User: The target is an ABM domain-containing protein: MLFRFVLWNLADSKTTIEELRRYLRDESVDQFEEVRGVRFKAWISDEVTERWGAVYLWESAEAARQELPSRARELIGKEPDVGEEFDVEATIEAHSRSRSSRAAGLPSSRSV

The starting nanobody, numbered sequentially along its chain, is: EVQLVESGGGLVKPGGSLRLSCAASGFTISNYITAWFRQAPGKEREFVSKIKIVGDTGYADSVKGRFTISRDNAKNSLYLQMNSLRAEDTAVYYCARWSTNILNPEPIWGQGTLVTVSS

Every verdict on binding comes from an interface prediction, so structures and outcomes alike are computed, not measured.

What do the binder substitutions V54→Y and W98→T do?

Reply: They are predicted to impair binding. In the parent sequence, V54 in CDR2 rests against target D12, and W98 in CDR3 covers target V48 and T49. Threonine may cover too little, but the mutant has no reliable pose to confirm that.

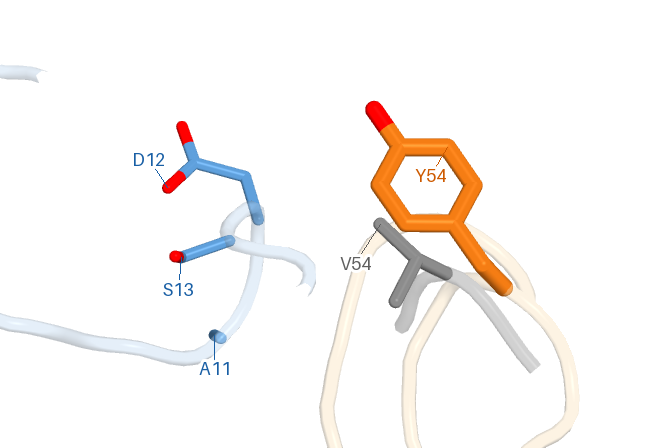
V54→Y is shown near target D12, with the old side chain gray, the new one orange and target residues blue. These views use one predicted model apiece and draw its polar contacts as dashes; some don't hold up in repeat predictions, and the text doesn't count them.

User: What about I33→N, V54→H and L103→I?

Reply: The modelled interaction gets weaker. I33 in CDR1 contacts target A11, T49 and E50, while L103 in CDR3 meets target V82. Polar asparagine may pack less well, though the pose is uncertain and no substitution is isolated.

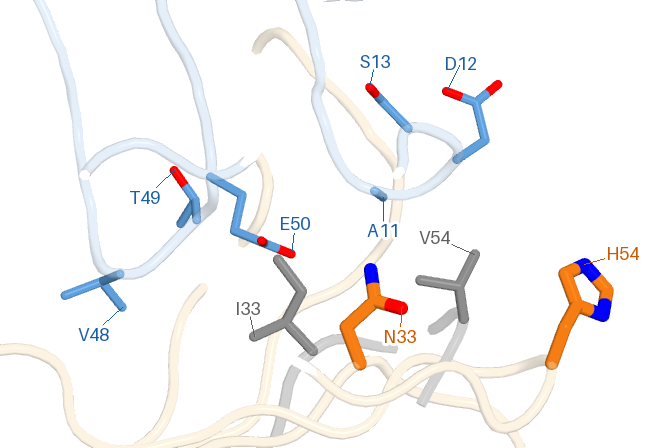
I33→N and V54→H appear with target A11, D12, T49 and E50.

User: And K50→G alone?

Reply: Predicted binding falls sharply. This CDR2 lysine forms a salt bridge with target E50 and a hydrogen bond to the backbone of target E47. The mutant cannot be placed confidently, but glycine has no side chain to supply either.

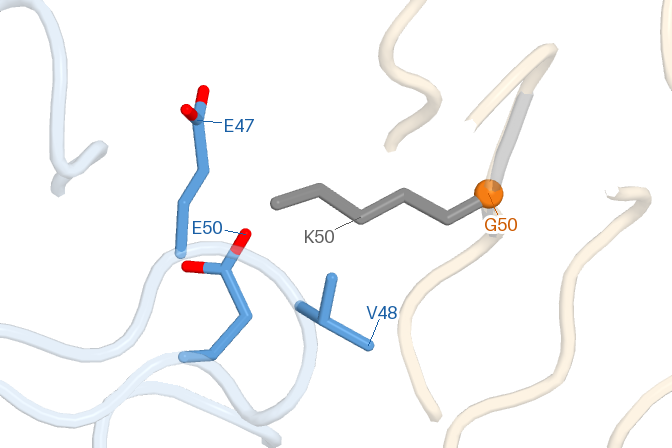
K50→G is laid onto the parent's pose beside target E47 and E50.

User: How do I33→L, V54→W and I102→Q fare?

Reply: Together they weaken the modelled interaction. I102 in CDR3 nestles among target L7, W8, N9, R51 and V82. Glutamine may be too polar for this partly hydrophobic patch, although no dependable pose supports that reading.

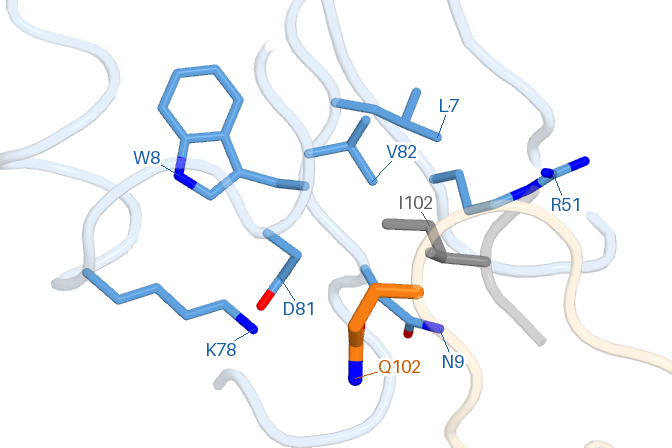
I102→Q is shown among target L7, N9, R51 and V82.

User: What happens with I33→T, K52→Y and I53→Y?

Reply: The modelled interaction gets much weaker. In CDR2, K52 pairs with target E50 and hydrogen-bonds to the target backbone at L10, S13 and T15, while I53 bonds backbone to backbone with target A11. Tyrosine probably cannot reproduce the lysine's network, but the new contacts are unresolved.

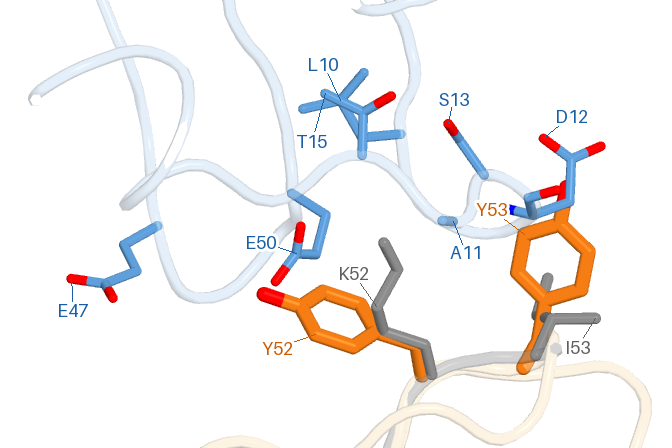
K52→Y and I53→Y are laid onto the parent's pose near target L10, A11, S13, T15 and E50.

User: What about I102→F, L103→Y and P105→S?

Reply: This CDR3 mutant is predicted to bind less well. P105 lies against target T49 and R51. Serine could loosen the loop and the rings could crowd target V82, but the pose is too uncertain to tell.

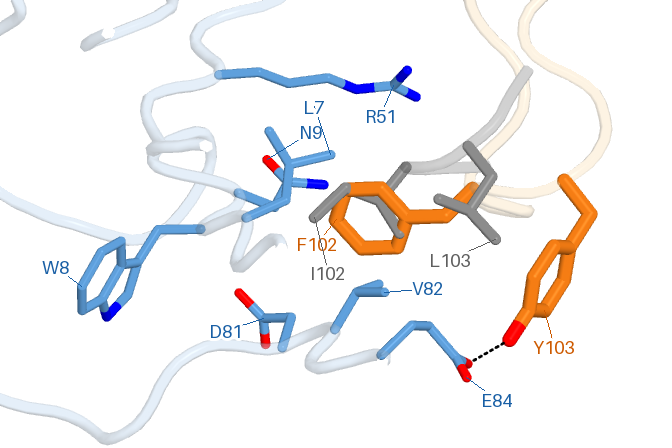
I102→F and L103→Y appear with target L7, R51 and V82.

User: And I33→A with I102→F?

Reply: The pair is predicted to impair binding severely. Alanine offers less surface to target T49 and E50, and phenylalanine may overfill the space by target L7 and V82. Without a trustworthy pose, both remain inferences.

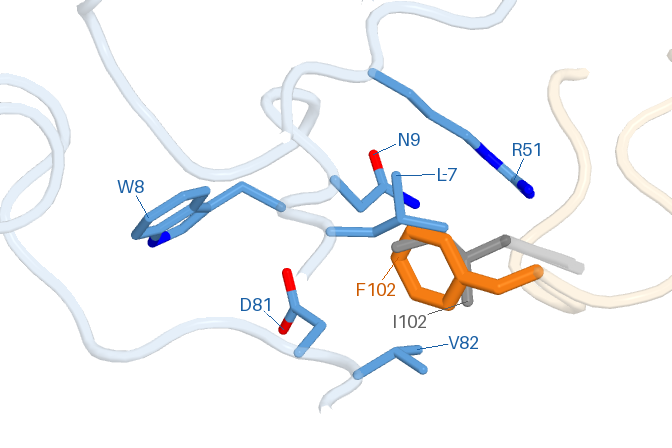
I102→F is shown near target L7, N9, R51 and V82.

User: What do I102→L and L103→W do?

Reply: Predicted binding weakens, and no clear pose emerges. Both original residues touch target V82 and both replacements are hydrophobic, which suggests that shape matters here too.

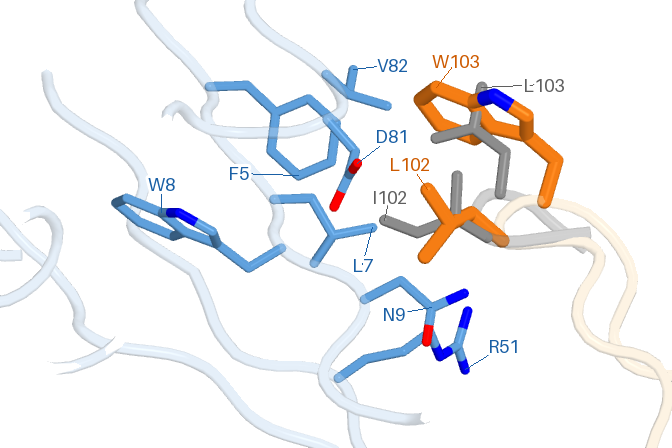
I102→L and L103→W appear with target F5, L7 and V82.

User: How about D56→I and I102→V?

Reply: The modelled interaction gets much stronger, and this mutant becomes the parent sequence. Position 56 in CDR2 trades a salt bridge with target K14 for packing against target K14 and T16. The smaller V102 loses target W8 but keeps its other contacts, including a backbone hydrogen bond to target R51, and binder V54 gains target S13. Better nonpolar fit is plausible, though neither substitution can be credited alone.

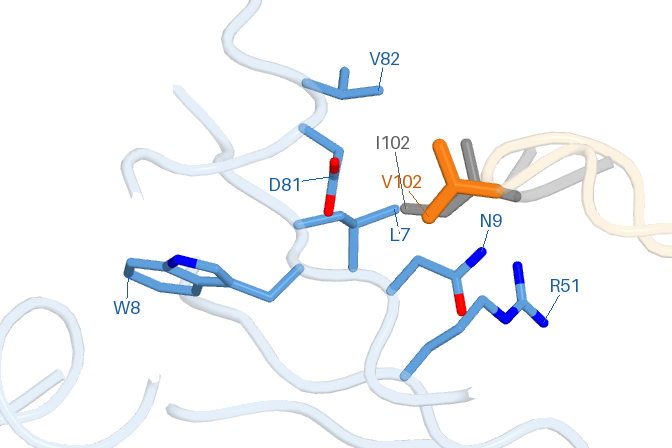
I102→V is shown among target L7, W8, N9, R51 and V82.

User: What follows from I53→W and P105→W?

Reply: A large loss of binding is predicted. I53 sits against target A11 and D12, and P105 against target T49 and R51. The tryptophans may be too bulky, or the loop may need proline's rigidity; there is no reliable pose to decide.

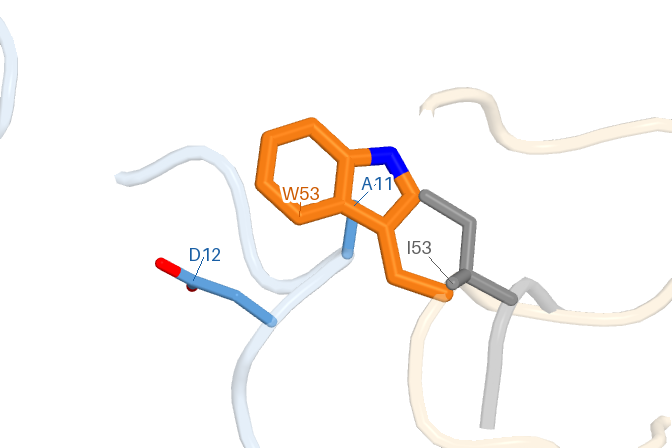
I53→W appears beside target A11 and D12.

User: And I33→L by itself?

Reply: It is predicted to improve binding and joins the parent sequence. Leucine keeps target T49 and E50 but gives up target A11, while binder V102 picks up target D81. The different branching may let the interface settle better. The earlier loss involving I33→L probably reflects its companion substitutions or its different parent.

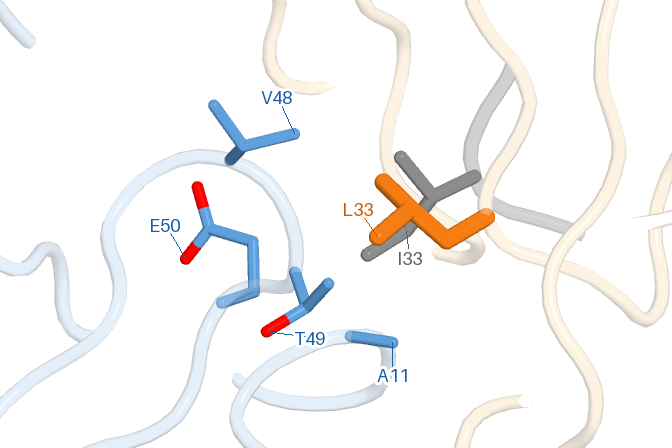
I33→L is shown with target A11, T49 and E50.

User: What about V54→I, I56→L and L103→F?

Reply: The modelled interaction becomes far weaker. I54 adds target K14 to its contacts, but L56 only grazes target K14 and T16. F103 keeps target F5 and V82, while binder framework residue F47 loses target V48. The lost packing may explain why such conservative substitutions cost so much together.

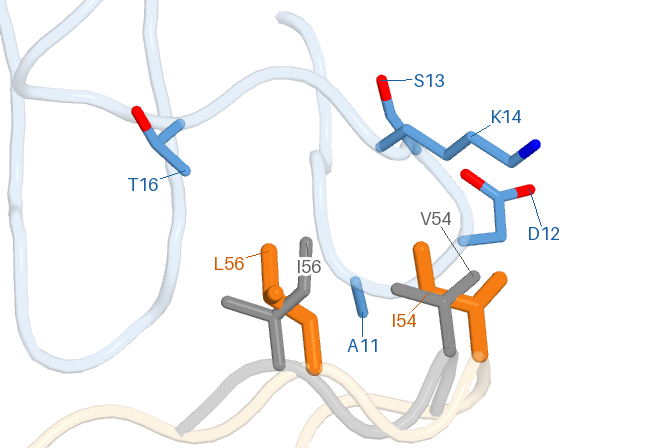
V54→I and I56→L appear with target D12, S13, K14 and T16.

User: How does V102→W fare?

Reply: It is predicted to impair binding greatly. Tryptophan retains target L7 and V82 but loses N9, D81 and R51, hydrogen bond included. Binder L103 also leaves target F5 and V82, and binder I56 leaves target T16, suggesting that the large ring wedges the surfaces apart.

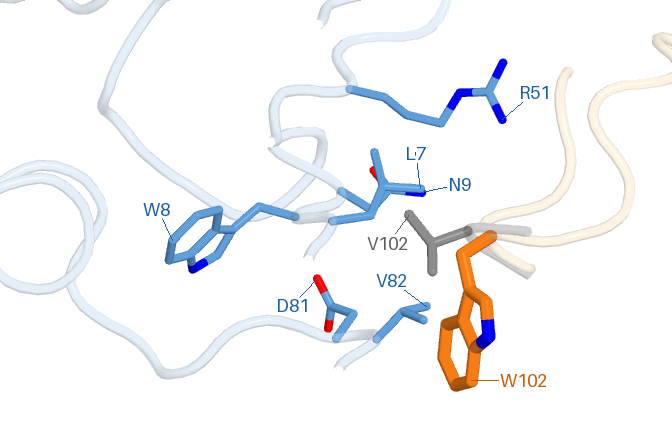
V102→W is shown among target L7, N9, R51, D81 and V82.

User: And I53→W with W98→I?

Reply: Binding is expected to weaken. W53 keeps the backbone hydrogen bond to target A11 and the contact with target D12, but no longer packs against A11. I98 holds target T49 and loses V48. Either loss could contribute.

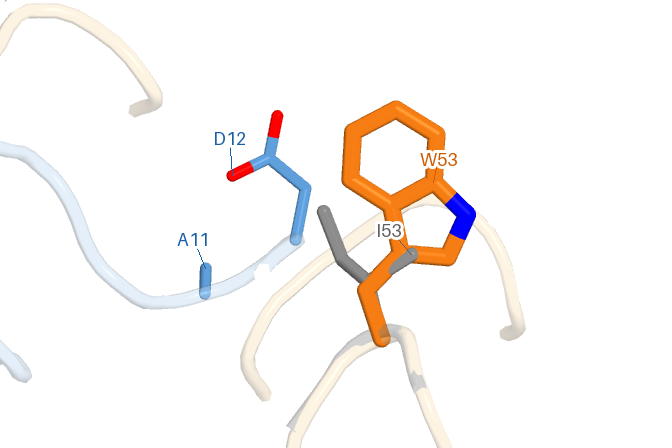
I53→W is shown next to target A11 and D12.

User: What do I29→L, W98→F and T100→N do?

Reply: They strengthen the modelled interaction, and all enter the parent sequence. In CDR3, T100 only brushes target N9, whereas N100 makes a backbone hydrogen bond to it. F98 keeps target T49, although both it and binder F37 lose target V48. Position 29 in CDR1 has no steady target contact before or after. The new bond may outweigh the lost packing, but its effect is not isolated.

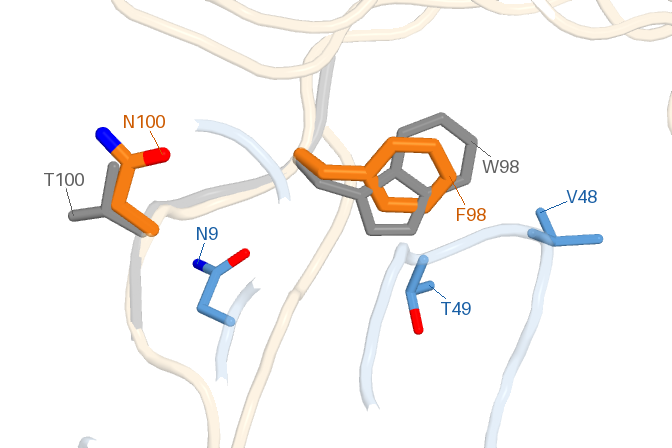
W98→F and T100→N appear with target N9, V48 and T49.

User: What about V54→T?

Reply: Predicted binding is essentially unchanged, so the parent sequence keeps valine. The similarly sized threonine still touches target D12 and S13 and adds a hydrogen bond to the S13 backbone, which perhaps only repays the cost of taking its hydroxyl out of water.

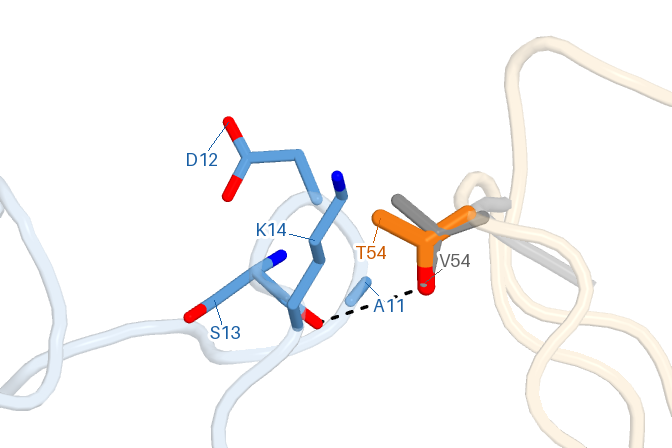
V54→T is shown beside target D12 and S13.

User: Which design ranks best overall, and what does this target want from a binder?

Reply: The best carries I29→L, I33→L, D56→I, W98→F, T100→N and I102→V, and is predicted to bind far more strongly than the start: EVQLVESGGGLVKPGGSLRLSCAASGFTLSNYLTAWFRQAPGKEREFVSKIKIVGITGYADSVKGRFTISRDNAKNSLYLQMNSLRAEDTAVYYCARFSNNVLNPEPIWGQGTLVTVSS

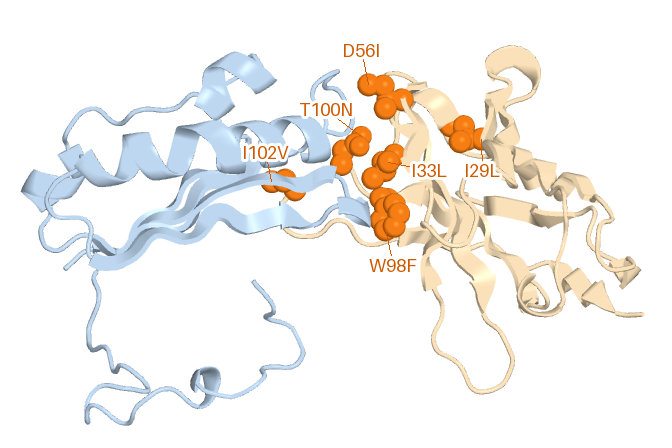
The final complex shows the target in pale blue and the binder in pale orange, with side chains that differ from the start as orange spheres.

The predictions favor an interface carried mainly by CDR2 and CDR3. In CDR2, they favor lysines at 50 and 52 to engage target E50 and nearby backbone, I53 against target A11, and isoleucine at 56 along target K14 and T16. Position 54 accepts valine or threonine. In CDR1, leucine outranks isoleucine at 33, against target T49 and E50.

In CDR3, they favor compact valine at 102 among target L7, N9, R51, D81 and V82, supported by L103 and P105, with F98 on target T49 and N100 bonded to target N9.

The clearest things to avoid are removing the K50 side chain and placing tryptophan at 102. Aromatics at 52, 53, 54, 103 or 105, and small or polar residues at 33, also accompany weaker predicted binding, though that evidence comes only from combined substitutions.